# Designing a minibinder against an AIG2-like domain

How do you grip a surface that has very little side chain to hold? This site, on a gamma-glutamylcyclotransferase AIG2-like domain-containing protein from Pseudomonadota, pairs a helix rich in alanine and glycine with strands where hydrophobic residues sit among arginines. A binder has to cover the nonpolar parts while accommodating nearby positive charges and exposed backbone.

Target sequence: MGLFVYGTLLDPDVLARRSGQPAPLRRLRWARLRGWRRVAMRGGRWPTLVRQRGGWVDGALIALPAAAFGRIAAYEGPAYRLTRVVAAADGRDTAALTWIAPAAARRAWKG

Starting minibinder, 77 residues: MEIDLENLTEEDKEELFLELLKEKRKNPEFTDAALYNVFMVLAFGDDPDMSEEEEKAKEEYYKKLKKKVEKKLDKEE

Backbone model:
Amino acid sequence: MGLFVYGTLLDPDVLARRSGQPAPLRRLRWARLRGWRRVAMRGGRWPTLVRQRGGWVDGALIALPAAAFGRIAAYEGPAYRLTRVVAAADGRDTAALTWIAPAAARRAWKG
Amino acid sequence: MEIDLENLTEEDKEELFLELLKEKRKNPEFTDAALYNVFMVLAFGDDPDMSEEEEKAKEEYYKKLKKKVEKKLDKEE
Repeated sequence: MGLFVYGTLLDPDVLARRSGQPAPLRRLRWARLRGWRRVAMRGGRWPTLVRQRGGWVDGALIALPAAAFGRIAAYEGPAYRLTRVVAAADGRDTAALTWIAPAAARRAWKG
Repeated sequence: MEIDLENLTEEDKEELFLELLKEKRKNPEFTDAALYNVFMVLAFGDDPDMSEEEEKAKEEYYKKLKKKVEKKLDKEE
């Protein structure tokens, strides 16, 4: 299970510092996240994703150990949430995780 | 620990939480809310349609696991 990165973590130096994983950066796989679109957070320059049928986001997949997720959680801050997604890489769909900042408002769920 | 969301045993979940808790203790910016989010997604996945009963059950599971693992980590230190 890998992390899909699409924003500042695409910078190899940022990823290495914030994940604590210098070696895994050489194993980046280009990937696409279908059903989402990259947008800017309201009032800021930080990217996030919104669900959009027919949309897609280009990025990369990276395999990381559990400790790296904690380090990146600290970097992403309180606006971002780790979310399960499906990414396409190497001609295959695979389960992945990504950091998404929900739009400035919390969404109500209907059960 | 290598992460496989489909087949975590109870031992795997304890090890996962221990690893995350160690990281949280080193890093004050890794909040309790972030720890819950990261653990729950890695261990159970994201389910936006989760029932109120499922949410309560997972929260109770988390509380018990956290107490168990915190005691274990305190004995190591």

All structures and binding outcomes here are computed by a model, not measured. Each trial mutates the binder and is compared with the parent sequence, meaning the best design up to that point.

## The target helix and the loops around it

Trial 1 combines M1S, F30I and E55F. Binder M1 only grazes target P65, F30 lies against target G70 and A73, and E55 makes no lasting contact. Predicted binding is much weaker, and the model cannot place the variant reliably. Branched isoleucine may cover this flat patch less well than a ring, though any of the mutations could contribute.

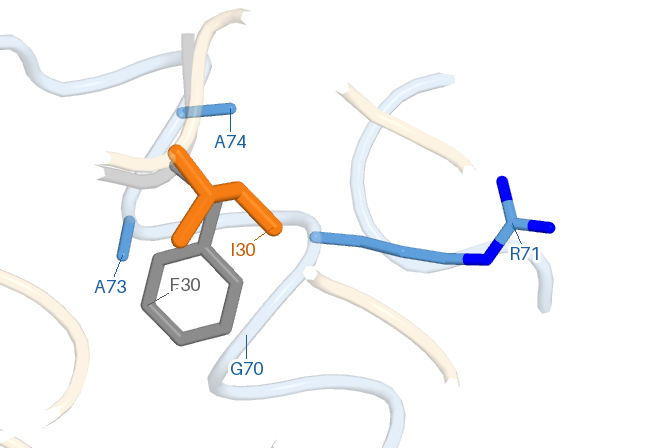
F30I near target G70, R71, A73 and A74, with the old side chain in gray, the new one in orange and target residues in blue. Throughout, dashed lines are the polar contacts of just the one model drawn; the text counts only contacts that most of the models share.

Trial 2 makes E6L, at a position in the binder's N-terminal loop with no steady hold on the target. It is predicted to impair binding, and the binding mode becomes uncertain. The contacts offer no explanation.

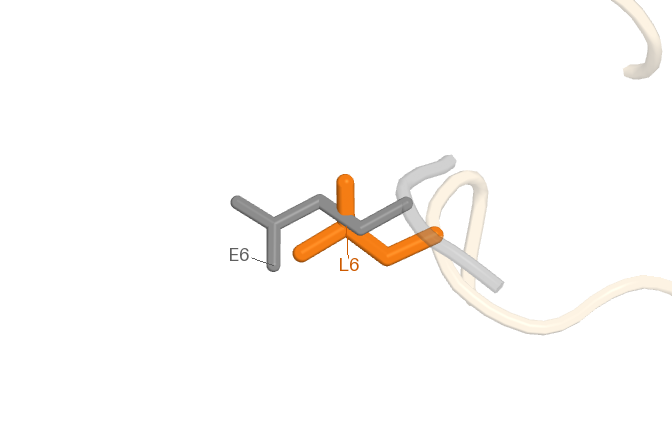
E6L, with no target residue close enough to be drawn.

Trial 3 brings together L5F, E19R and F30N. L5 rests on target M1, R84 and L97, E19 on target A66 and A67, and F30 on target G70 and A73. Predicted binding drops sharply, with no dependable complex. The variant adds bulk, reverses a charge and removes a ring all at once, so the causes cannot be separated.

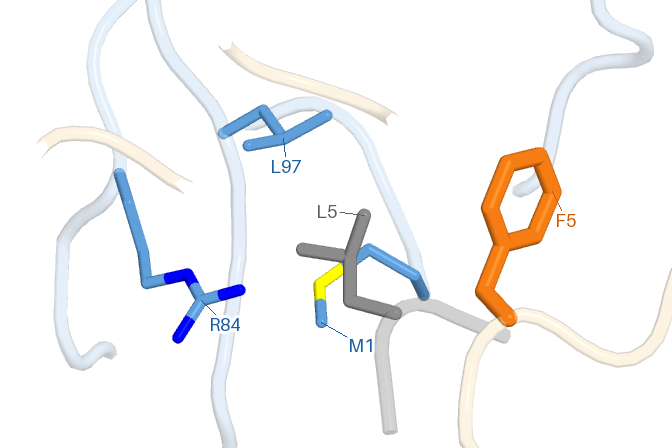
L5F near target M1, R84 and L97, with the variant laid onto the parent's pose.

Trial 4, D46E, lengthens an acidic loop residue that brushes target T83 and R84. Predicted binding is essentially unchanged, and the parent stays. E46 only skims R84, while binder E19 loses touch with target A67. The extra methylene apparently reaches nothing useful.

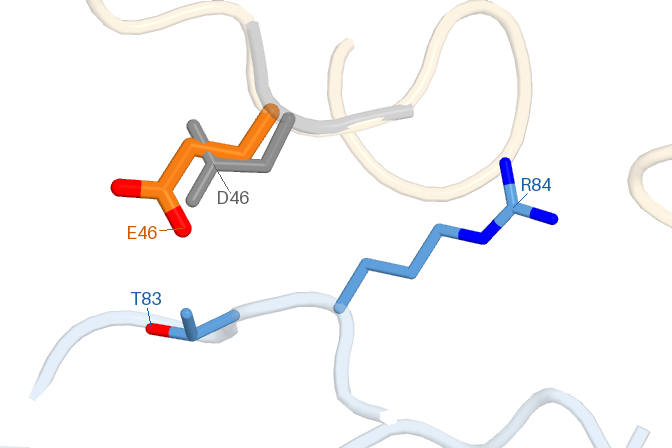
D46E beside target T83 and R84.

Trial 5 tests E19M alone, in binder helix 1, where the glutamate sits against target A66 and A67. The mutation is predicted to impair binding severely, and no clear placement emerges. Methionine might seem a natural partner for alanines, but the negative charge may matter more on this arginine-rich target, even without a salt bridge from E19.

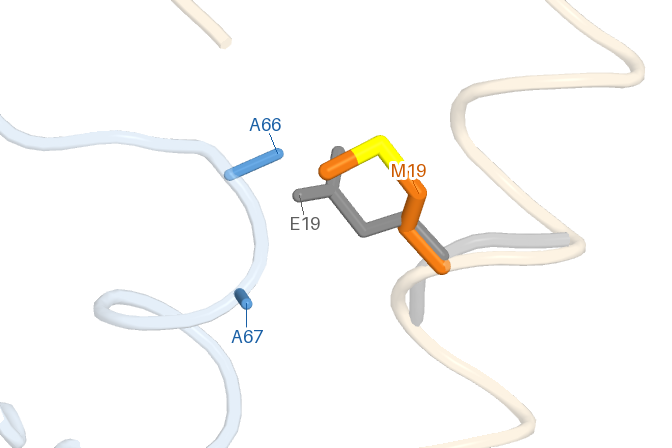
E19M beside target A66 and A67.

Trial 6 pairs E23D with P48I. E23 lies over target G70 and R71 and forms a salt bridge with the arginine, while P48 has no steady target contact. Predicted binding is far weaker, and the model finds no convincing arrangement. Aspartate keeps the charge but may be too short to reach R71. Losing the loop proline could also matter.

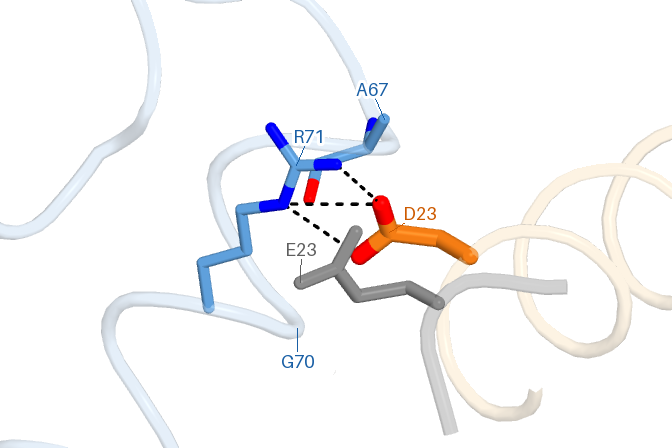
E23D near target A67, G70 and R71.

## The strand edge and the binder's N-terminus

Trial 7 introduces D4N, L42I and F44V. L42, in binder helix 2, sits against target F69 and L82, whereas D4 and F44 make no lasting contact. Together they are predicted to improve binding, and all three enter the parent sequence.

I42 now meets target M1, L82 and L97, and its backbone hydrogen-bonds to target R84. V44 lightly touches R84, and N4 remains free. Binder I3 gains target M1 and binder L5 gains target A95 and A96, although E19 loses target A67. Helix 2 may be seated better along the strand, but no single mutation can take the credit.

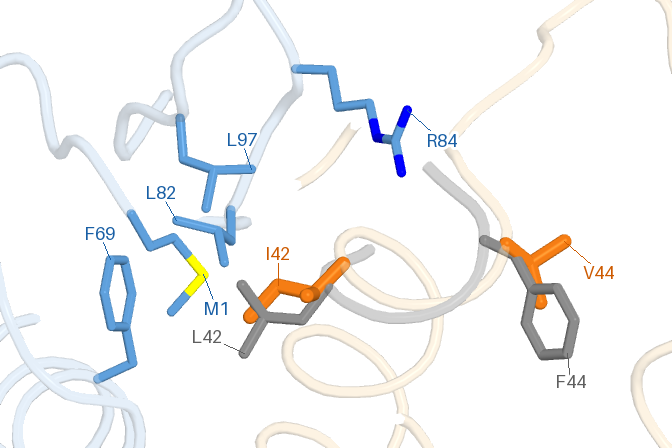
L42I and F44V near target M1, F69, L82, R84 and L97.

Trial 8 combines E2L and E19D. E2 makes glancing contact with target M1, and E19 now rests on target A66 alone. Predicted binding is stronger, so both mutations are carried forward.

L2 settles against target L64 and P65. Binder I3 gives up target M1 and forms a backbone-to-backbone hydrogen bond with L64. D19 only brushes target A66, which binder L20 now contacts. A plausible reading is that leucine anchors the N-terminus on a nonpolar loop while aspartate preserves the charge at position 19, but neither is tested alone.

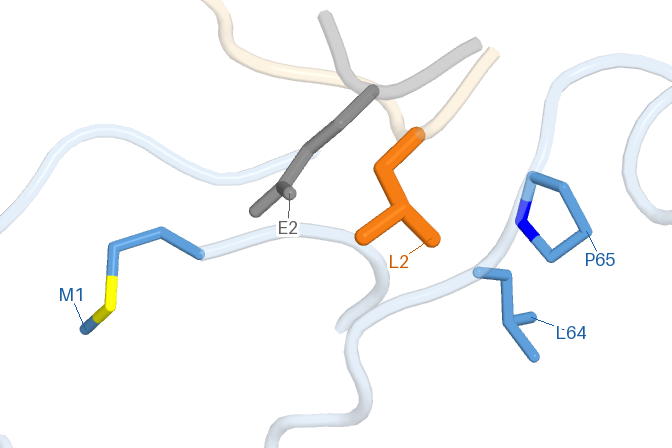
E2L near target M1, L64 and P65.

Trial 9 makes L2R and L5F. L2 covers target L64 and P65, and L5 lies on target A95, A96 and L97. The pair is predicted to impair binding. R2 ends up near target R27, a like charge, while F5 contacts target M1, R84, A95 and A96. Binder I3 loses its hydrogen bond to target L64 and its contacts with target A66 and F69. Repulsion, extra bulk or both may be displacing the N-terminus.

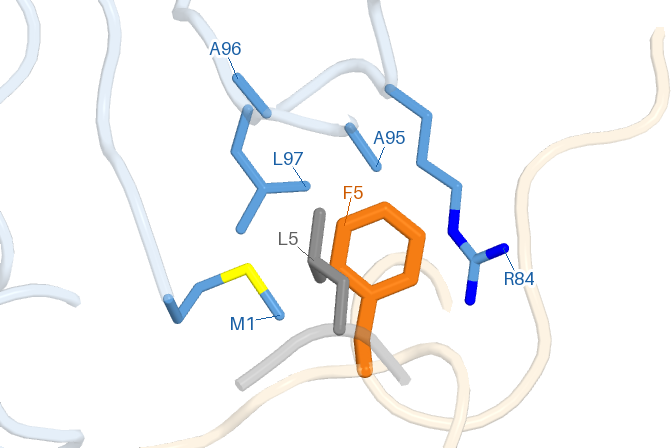
L5F near target M1, R84, A95, A96 and L97.

## Along the face of the target helix

Trial 10 pairs L16F with E23I. L16 just reaches target A66, while E23 spans target A67, G70 and R71 and holds the salt bridge. Predicted binding falls steeply, leaving the pose unresolved. Isoleucine cannot pair with R71, which is a likely cost, though the larger residue at position 16 may add to it.

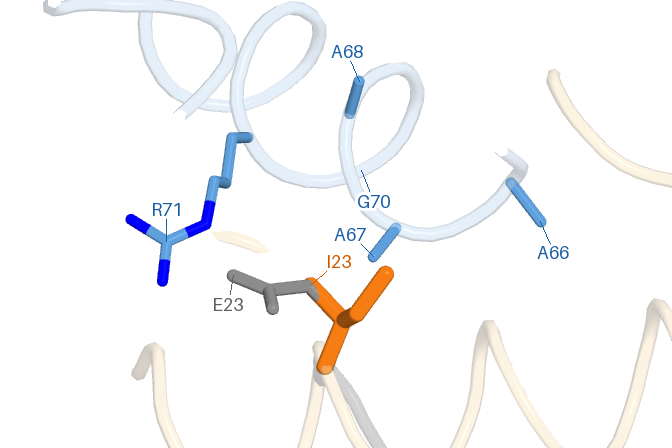
E23I near target A66, A67, A68, G70 and R71, with the variant laid onto the parent's pose.

Trial 11 applies E23Y, N37D and D46Y. E23 pairs with target R71. N37 contacts target R81 and L82 and hydrogen-bonds to the L82 backbone, and D46 by now both touches target R84 and hydrogen-bonds to its backbone. The combination is predicted to impair binding greatly, and no trustworthy structure results. Several polar interactions are disturbed together, so their shares are unknown.

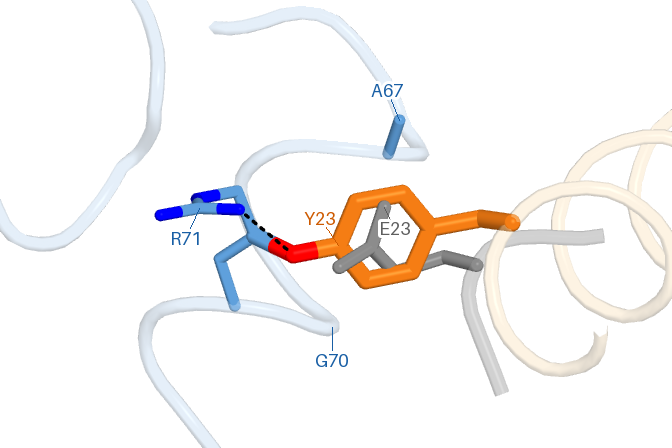
E23Y near target A67, G70 and R71.

Trial 12 uses L20I and F30L, where L20 leans on target A66 and F30 on target G70 and A73. Predicted binding is much weaker, and the binder's position is uncertain. Both replacements are still hydrophobic, which suggests that shape matters at one or both sites.

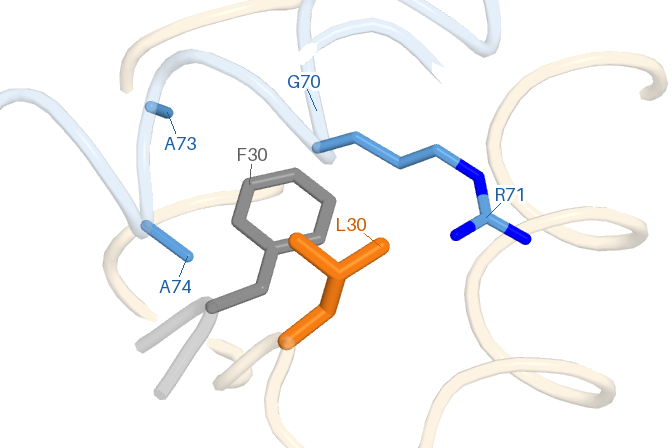
F30L near target G70, R71, A73 and A74.

Trial 13 isolates F30N, replacing the ring that covers target G70 and A73. This alone is predicted to impair binding severely, with no reliable docking. Glycine and alanine leave a shallow patch on the helix that a broad ring can probably cover better than a small polar amide. That reading also fits the variants carrying isoleucine or leucine here.

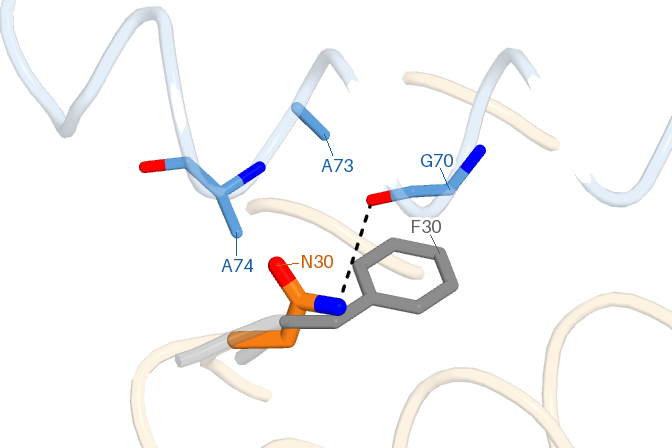
F30N near target G70, A73 and A74.

## The N-terminal loop and the contacts flanking it

Trial 14 makes L5Q, replacing a leucine that rests on target A95, A96 and L97. The mutation is predicted to improve binding and joins the parent sequence.

Q5 itself only brushes target M1, and the gains appear elsewhere. Binder L2 adds target A63, N4 forms a backbone-to-backbone hydrogen bond with target M1, and I42 picks up target F69. A polar residue at position 5 may free the loop to lie more favorably, whereas leucine or phenylalanine draws it toward the strand. Giving up a hydrophobic contact can pay off if the neighbors fit better.

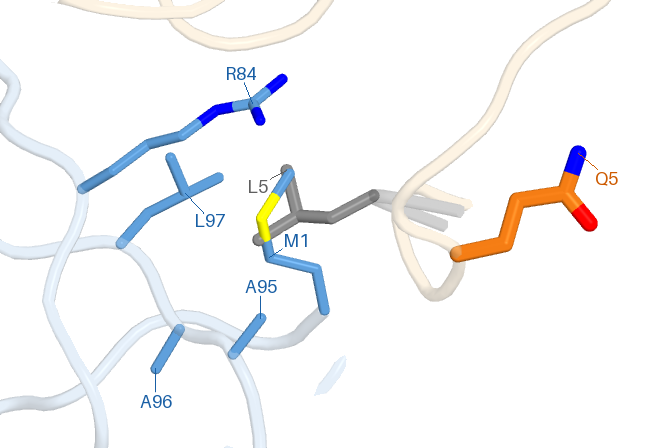
L5Q near target M1, R84, A95, A96 and L97.

Trial 15 combines N4Y, N37D and V44F. N4 touches target A63 and shares a backbone hydrogen bond with target M1, N37 holds target R81 and L82, and V44 skims target R84. Predicted binding is far weaker.

Y4 keeps the backbone bond but loses A63, and F44 still only skims R84. D37 loses L82, including the hydrogen bond, and hardly reaches R81. Asparagine can donate a hydrogen bond to a backbone carbonyl and charged aspartate cannot, which may explain part of the loss despite the neighboring arginine.

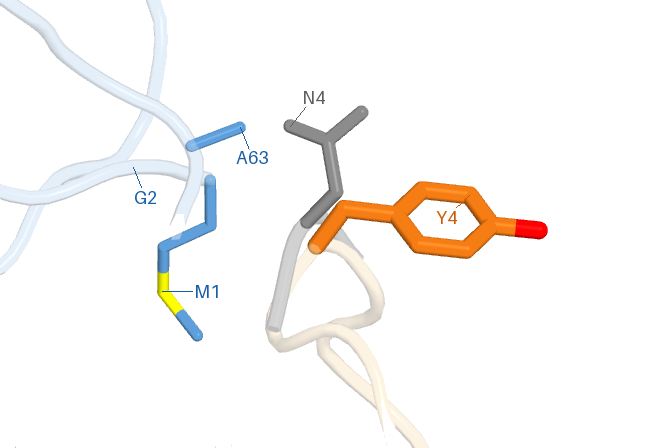
N4Y near target M1, G2 and A63.

Trial 16 brings in E29L, N37E and V41Y. E29 contacts target A74, and N37 bonds to the backbone of target L82. V41 sits against target L82 and T83, with a backbone hydrogen bond to target R84. These mutations are predicted to impair binding heavily, and the model settles on no clear complex. Glutamate also lacks the amide donor and tyrosine may crowd the strand, but neither effect is isolated.

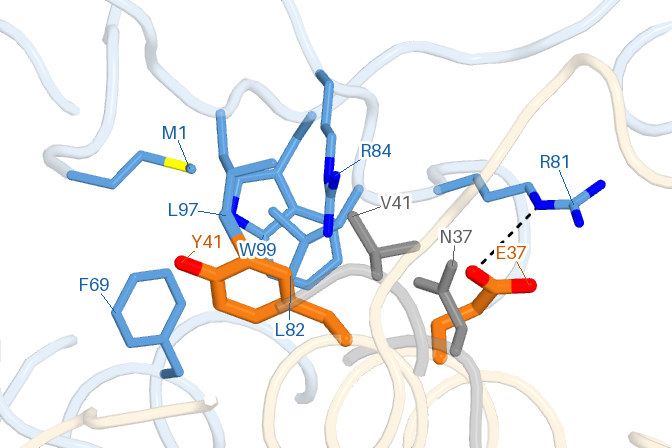
V41Y and N37E near target M1, F69, R81, L82, R84, L97 and W99.

Trial 17 makes Q5W, L20T and D46E. Q5 grazes target M1, L20 contacts target A66, and D46 lies against target T83 and R84, hydrogen-bonding to the R84 backbone. Predicted binding weakens greatly, without a credible pose. A bulky residue at position 5 or reduced cover over A66 could be responsible. D46E was neutral earlier, but the aspartate is more engaged in this parent, so it remains a suspect.

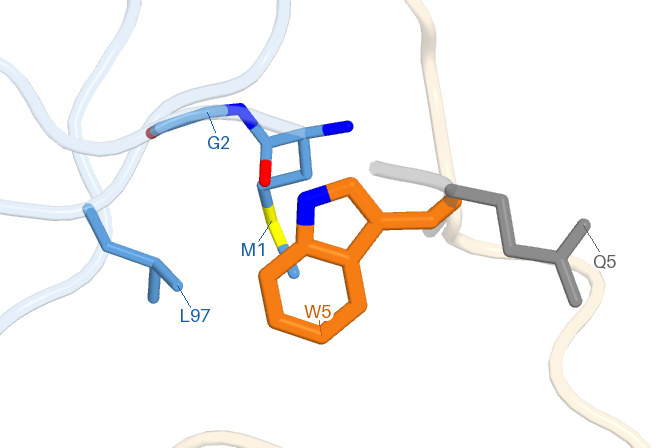
Q5W near target M1, G2 and L97, with the variant laid onto the parent's pose.

Trial 18 pairs Q5F with E23S. Q5 has only its light contact with target M1, while E23 covers target A67, G70 and R71 and forms the salt bridge. Predicted binding is much weaker, and the placement is unreliable. Serine has neither the charge nor the reach to pair with R71, and the ring at position 5 may also disturb the loop.

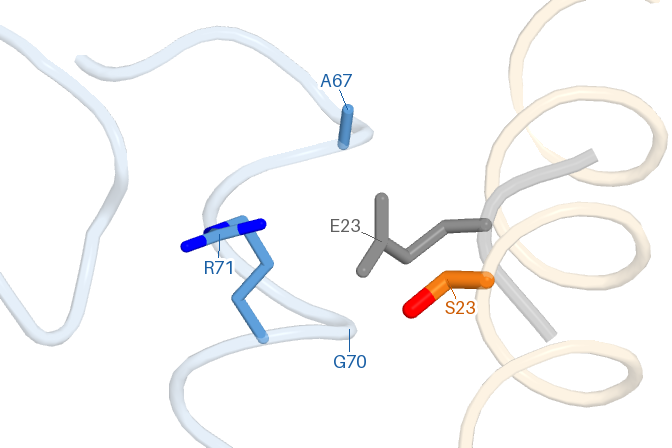
E23S near target A67, G70 and R71.

## The interface as a whole

The best design comes from trial 14 and carries E2L, D4N, L5Q, E19D, L42I and F44V. Its predicted binding is far stronger than that of the starting design, and its interface is modelled with confidence.

Final sequence: MLINQENLTEEDKEELFLDLLKEKRKNPEFTDAALYNVFMVIAVGDDPDMSEEEEKAKEEYYKKLKKKVEKKLDKEE

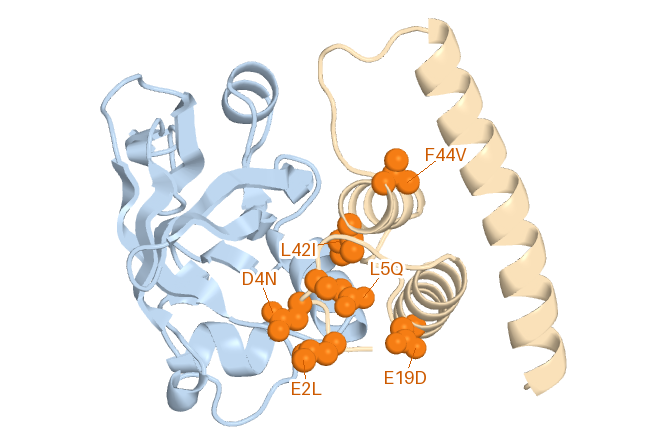
The final complex, with the target in pale blue, the binder in pale orange and side chains that differ from the start as orange spheres.

On the target helix, the predictions favor an aromatic ring at binder position 30 over G70 and A73, and a glutamate at 23 that reaches R71. Near target A66 they favor an acidic residue at 19 alongside L20. Every variant that replaces E23 fares badly, though always with other mutations present.

Along the strand, they favor an amide at binder position 37 for the backbone of target L82, and compact aliphatic residues at 38, 41 and 42 around its side chain. I42 also reaches target F69 and L97, while the backbones of V41 and I42 and the aspartate at 46 engage target R84.

At the binder's N-terminus, they favor hydrophobic L2 and I3 against the target stretch from A63 to F69, backbone hydrogen bonds to target M1, L64 and A66, and a polar glutamine at position 5.

The clearest things to avoid, each predicted to weaken binding on its own, are a small polar residue at 30, methionine at 19 and leucine at 6. Mixed variants also argue, less firmly, against arginine at 2, aromatic residues at 5 and acidic residues at 37.